The target is a bacterial CSD domain-containing protein.

Target sequence: MKQGTVKWFNADKGYGFITTEDGDVFVHFSAINKDGFKTLEEGEKVSLDVEEGDRGPQAANVTPVEG

Starting minibinder sequence: MSAEEVIKLAEDLIEELEEEGEDAEDYAEIARDMKEDIKRLAEAATSSSSSTTTTRLRTAIRRFLDFYRFVKRWLRKKRRR

Nothing here is measured: every structure and every effect on binding is a model's prediction.

## Round 1: R63Q/W74L

On binder helix 3, R63 rests against target W8, while W74 covers target D54, R55 and G56 and hydrogen-bonds to the D54 backbone. Is R63Q/W74L predicted to strengthen or weaken binding?

Result: Neither; predicted binding stays about the same, and the starting design remains the baseline. Q63 still meets W8, while L74 keeps only R55, suggesting that smaller side chains can suffice here.

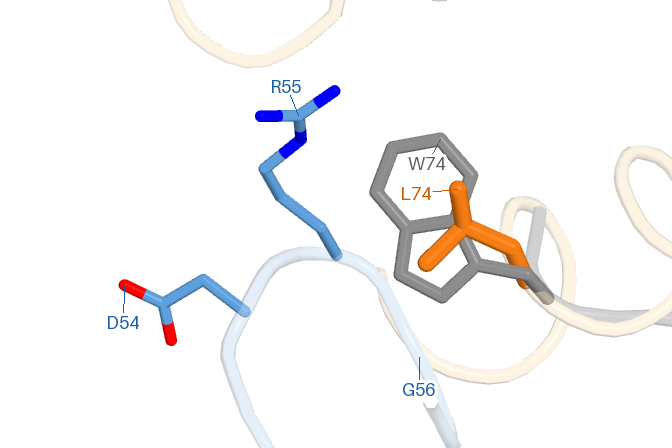
W74L beside target D54, R55 and G56, with the old side chain gray, the new one orange and target residues blue. In every panel, a dashed line is a polar contact in that particular model; the description keeps to bonds found in a majority of the models.

## Round 2: M34Q/R63Q/K77R

On binder helix 2, M34 touches target W8 and Y15; on helix 3, R63 meets W8 and K77 forms a salt bridge with target E52. Is M34Q/R63Q/K77R predicted to bind more strongly?

Result: No, it appears comparable, so the baseline stays. Q63 retains W8, but Q34 only grazes Y15 and R77 hardly reaches E52. The contacts do not explain why this costs so little.

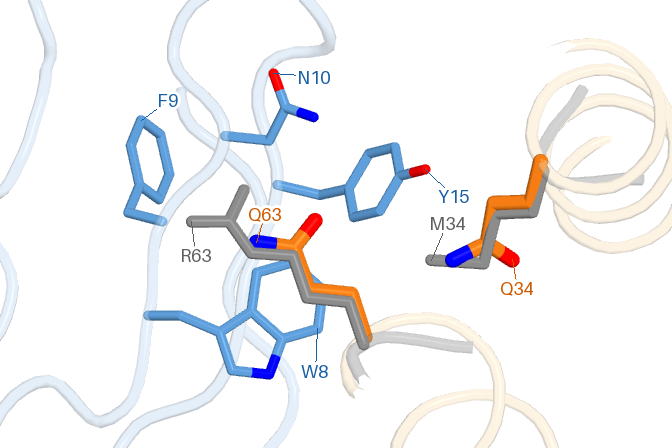
R63Q and M34Q near target W8 and Y15.

## Round 3: E22R/D23N/F70Y

In a binder loop, E22 brushes target R55 and D23 makes a backbone hydrogen bond to it. On helix 3, F70 lies against target F17, F26 and P57. With only E22R/D23N/F70Y changed, would predicted binding remain the same?

Result: Yes, roughly, and the baseline holds. R22 and N23 make little contact, while Y70 keeps the ring's packing and hydrogen-bonds to the P57 backbone. Gain and loss may cancel.

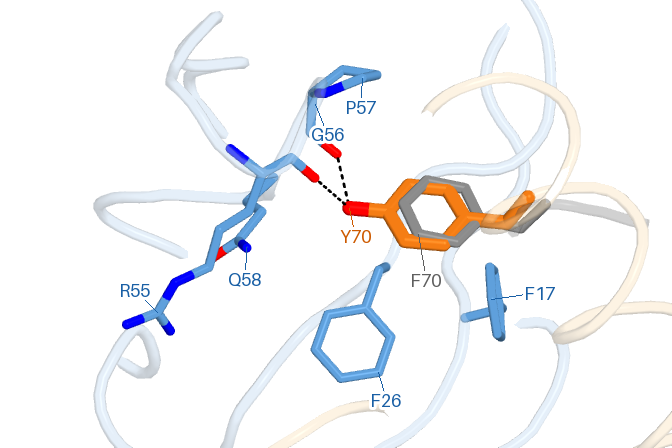
F70Y among target F17, F26 and P57.

## Round 4: I30Y/T52V/K77R

Binder I30, on helix 2, touches target Y15 and F26. On helix 3, T52 has no stable target contact and K77 pairs with target E52. Is I30Y/T52V/K77R predicted to strengthen or weaken binding?

Result: It is predicted to strengthen it greatly, and becomes the baseline. Y30 keeps both partners and also reaches target H28, V52 stays uninvolved, and R77 preserves the salt bridge. Nearby, target R55 trades its contacts with binder D23 and Y27 for a backbone hydrogen bond with E22. A larger ring plausibly suits the aromatic patch, though no substitution is tested alone.

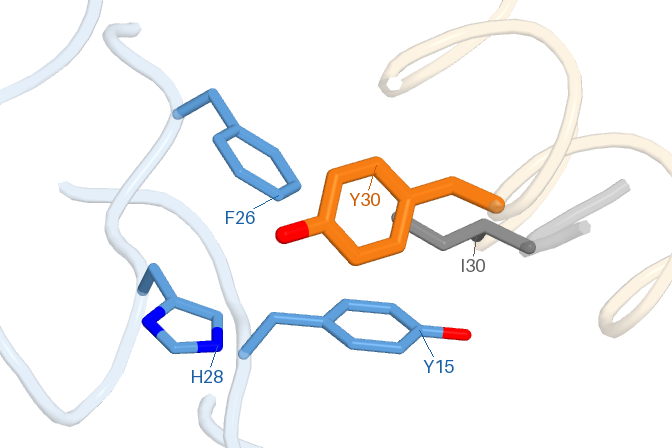
I30Y beside target Y15, F26 and H28.

## Round 5: R63N/F70Y/R77K

Binder R63 meets target W8, F70 nestles among target F17, D24, V25, F26 and P57, and R77 pairs with target E52. Is R63N/F70Y/R77K predicted to bind more strongly?

Result: No, it appears to bind more weakly, and is dropped. N63 retains W8 and Y70 adds its bond to P57, but K77 loses E52. That missing salt bridge may be the cost, although lysine forms it in the starting design.

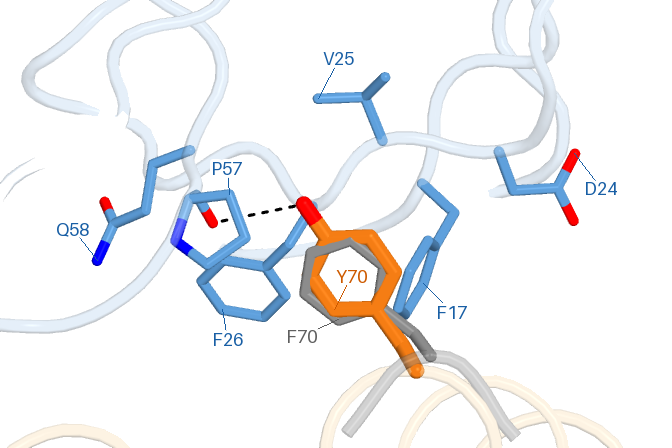
F70Y with target F17, D24, V25, F26 and P57.

## Round 6: E22P/D33S/R63Q

Binder E22 bonds with target R55, D33 on helix 2 forms a salt bridge with target K13, and R63 touches target W8. If E22P/D33S/R63Q were the only difference, would predicted binding remain the same?

Result: No, it would fall sharply, so the baseline stands. P22 only skims R55, Q63 keeps W8, and S33 offers K13 a neutral hydrogen bond. Losing the charge pair is a plausible cause.

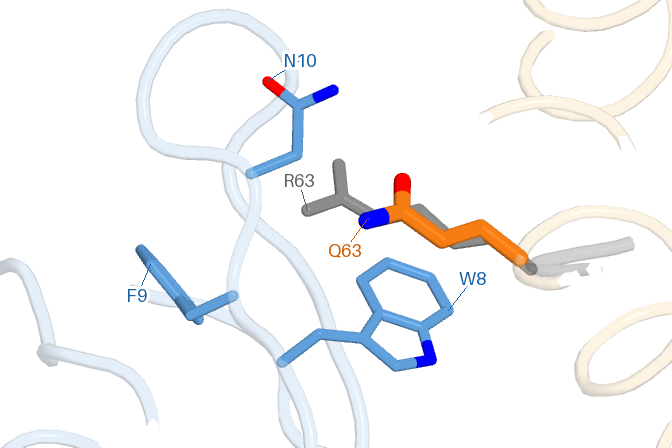
R63Q near target W8, F9 and N10.

## Round 7: E22R/Y27F

Binder E22 bonds with target R55, while Y27 on helix 2 touches target G56 and hydrogen-bonds to the neighboring P57 backbone. Is E22R/Y27F predicted to strengthen or weaken binding?

Result: It is predicted to weaken it greatly, and is set aside. R22 finds no lasting partner, and F27 shifts to target F26. The missing hydroxyl may matter, as may the lost R55 bond, which E22 does not yet have in round 3.

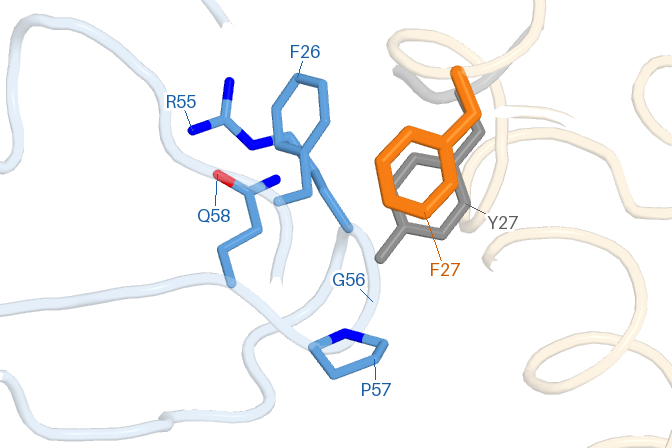
Y27F near target F26, G56 and P57.

## Round 8: E22P/R81Q

Binder E22 has its backbone hydrogen bond to target R55, while the binder's terminal R81 has no regular target contact. Is E22P/R81Q predicted to bind more strongly?

Result: Yes, it appears to, and both substitutions join the baseline. Neither new residue steadily touches the target, so contacts do not explain the gain. Proline might stiffen the loop; its presence here also points toward D33S or R63Q as the trouble in round 6.

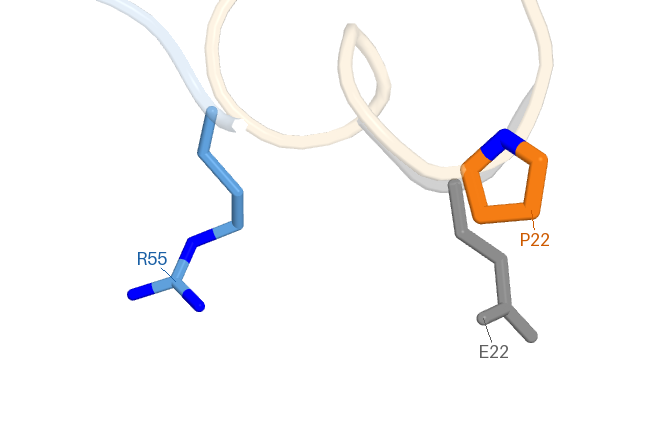
E22P beside target R55.

## Round 9: D33F/R73M/R77I

Binder D33 and R77 pair with target K13 and E52, respectively, and R73 on helix 3 hydrogen-bonds to the target's D24 backbone. With only D33F/R73M/R77I changed, would predicted binding remain the same?

Result: No, it would drop steeply, and the baseline is kept. F33 leans on K13, M73 on target P57, and I77 loses contact. Hydrophobic packing seems a poor replacement for these polar interactions.

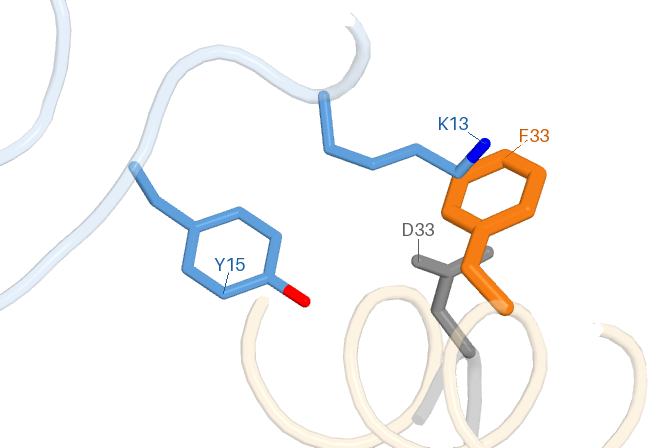
D33F near target K13 and Y15.

## Round 10: D23A/Y30M/M34Q

Binder D23 sits against the like-charged target D54, Y30 spans target Y15, F26 and H28, and M34 also touches Y15. Is D23A/Y30M/M34Q predicted to strengthen or weaken binding?

Result: It is predicted to weaken it substantially, and is discarded. A23 removes the like-charge pairing and Q34 hydrogen-bonds to Y15, but M30 misses H28, and binder F67 loses target F17. Reduced aromatic packing probably outweighs any electrostatic relief.

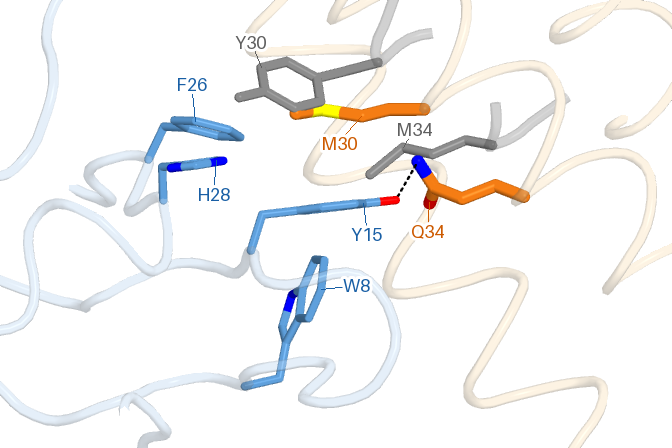
Y30M and M34Q with target W8, Y15, F26 and H28.

## Round 11: D26Q/R40Y/R63S

On binder helix 2, D26 forms a salt bridge with target R55 and R40 has no stable target partner; binder R63 meets target W8. Is D26Q/R40Y/R63S predicted to bind more strongly?

Result: No, it appears far weaker, leaving the baseline in place. Q26 merely brushes target R55 and Q58, Y40 stays uninvolved, and S63 retains W8. The broken salt bridge is the likeliest explanation.

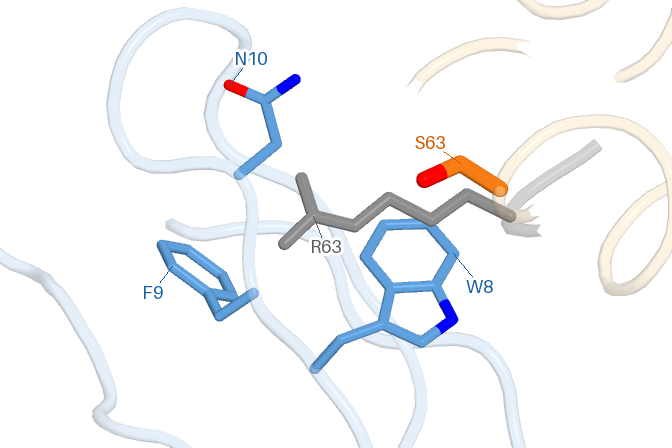
R63S beside target W8, F9 and N10.

## Round 12: D23A/M34Q/R63Q

Binder D23, M34 and R63 touch target D54, Y15 and W8, respectively. If D23A/M34Q/R63Q were the only difference, would predicted binding remain the same?

Result: No, it would decrease, so nothing carries forward. A23 makes only glancing contacts, Q34 keeps Y15, and Q63 keeps W8 while adding a hydrogen bond to target N10. These contacts offer no clear reason for the decline.

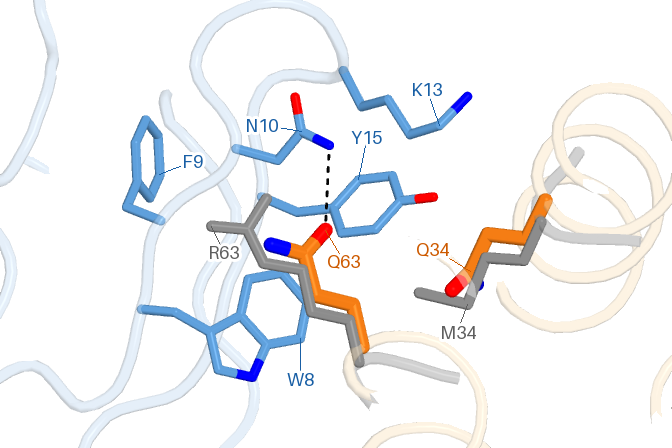
R63Q and M34Q near target W8, N10 and Y15.

## Round 13: M34Q/R63Q

Binder M34 again starts against target Y15 and R63 against target W8, but binder D23 is now left alone. Is M34Q/R63Q predicted to strengthen or weaken binding?

Result: It is predicted to weaken it greatly, and the baseline stays. Q34 touches target K13 and hydrogen-bonds to Y15, and Q63 keeps W8, but binder Y27 changes partners and Y30 loses target H28. Perhaps methionine helps seat Y30, which would fit the pair being tolerated in round 2, before that tyrosine arrives. The milder loss in round 12 suggests that D23A helps in this setting.

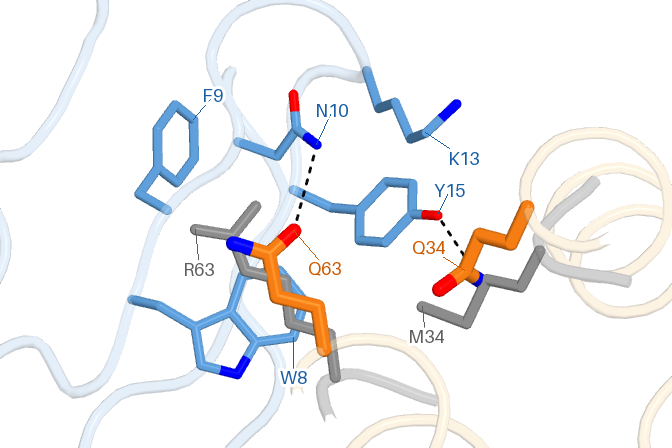
M34Q and R63Q with target W8, K13 and Y15.

## Round 14: F70Y/R73V/K78A

Binder F70 contacts target F17, D24, V25, F26 and P57, R73 bonds to the D24 backbone, and K78, also on helix 3, has no lasting target contact. Is F70Y/R73V/K78A predicted to bind more strongly?

Result: No, it appears much weaker, and is dropped. Y70 bonds to the P57 backbone but leaves D24 and V25, while neither V73 nor A78 engages the target. Since F70Y also appears in milder outcomes, losing R73's bond may contribute.

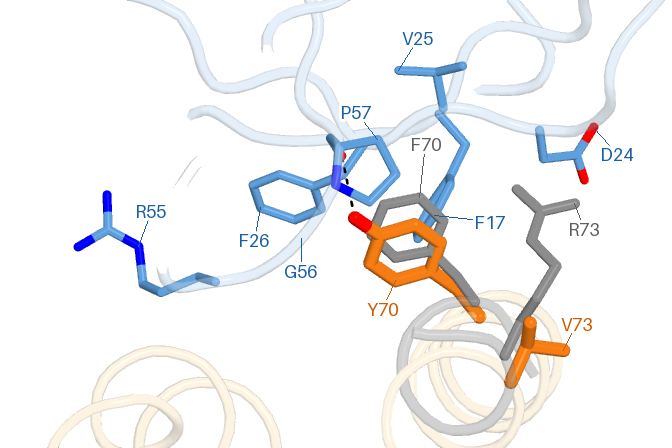
F70Y and R73V near target F17, D24, F26 and P57.

## Round 15: D26W/M34Y/D66Y

Binder D26 pairs with target R55, and M34 touches target Y15. On helix 3, D66 lies by target F17 and D24, forming a salt bridge with target K7 and a hydrogen bond with W8. With only D26W/M34Y/D66Y changed, would predicted binding remain the same?

Result: No, it would fall sharply, and the baseline holds. The binder cannot be placed reliably, so its new contacts are unknown. Bulky rings may crowd the interface while removing charge pairs.

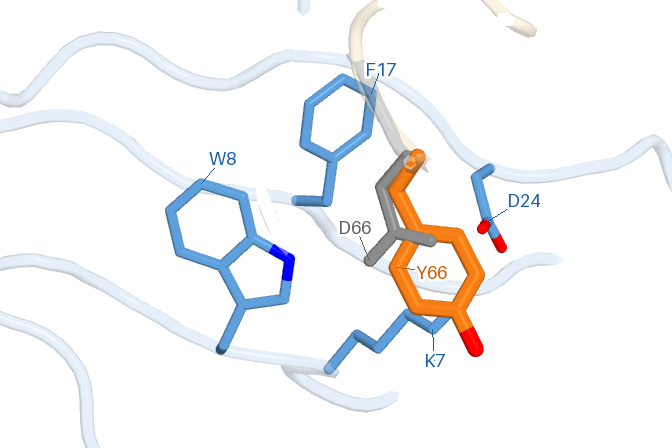
D66Y, laid onto the baseline's pose, near target K7, W8, F17 and D24.

## Round 16: Y27I/F70L/W74D

Binder Y27, F70 and W74 all contact target P57, with F70 also covering target F17 and F26, and W74 target R55 and G56. Is Y27I/F70L/W74D predicted to strengthen or weaken binding?

Result: It is predicted to weaken it greatly, and is not kept. The modelled arrangement is too uncertain to assign contacts, but removing these rings probably strips away much of the packing surface.

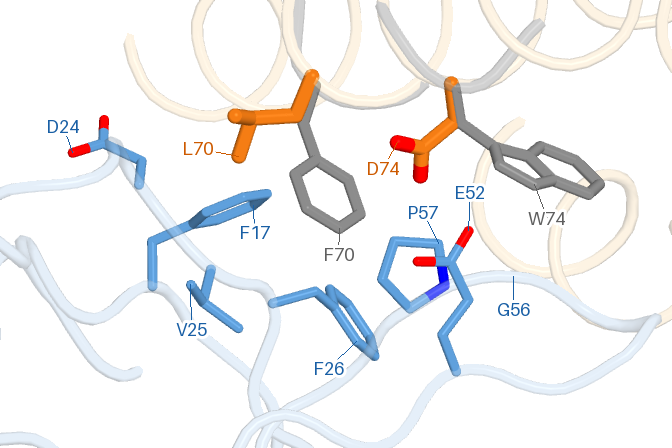
F70L and W74D, laid onto the baseline's pose, near target F17, F26, E52 and P57.

## What this target wants

The best design comes from round 8, carries E22P/I30Y/T52V/K77R/R81Q, and is predicted to bind far more strongly than the start.

Final sequence: MSAEEVIKLAEDLIEELEEEGPDAEDYAEYARDMKEDIKRLAEAATSSSSSVTTTRLRTAIRRFLDFYRFVKRWLRRKRRQ

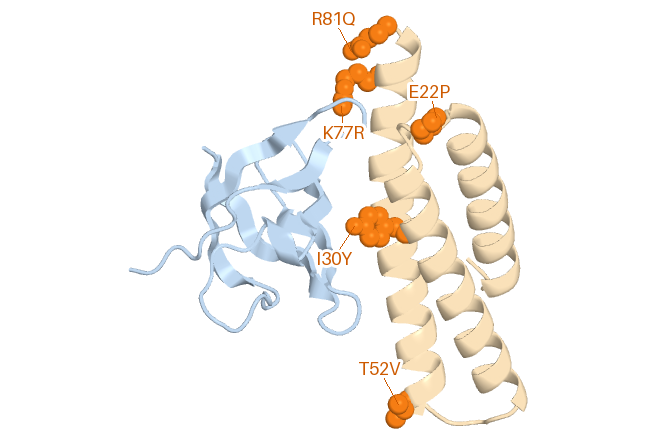
The final complex, with the target pale blue, the binder pale orange and side chains that differ from the start as orange spheres.

The predictions favor an aromatic center: binder Y30 across target Y15, F26 and H28, with M34 alongside, and binder F67 and F70 over target F17 and F26. Binder Y27 and W74 meet the target around G56 and P57, though leucine at 74 is tolerated early on.

Around that center, they favor complementary charges: binder D26 for target R55, D33 and D37 for target K13, D66 for target K7, and R77 for target E52, with R73 bonding to the target's D24 backbone. Binder position 63 reaches target W8 with every side chain tried, but no variant replacing its arginine improves predicted binding.

The predictions disfavor neutralizing those salt bridges, stripping the central rings, or introducing M34Q/R63Q once Y30 is present. Because the substitutions come in groups, each single-position preference remains an inference.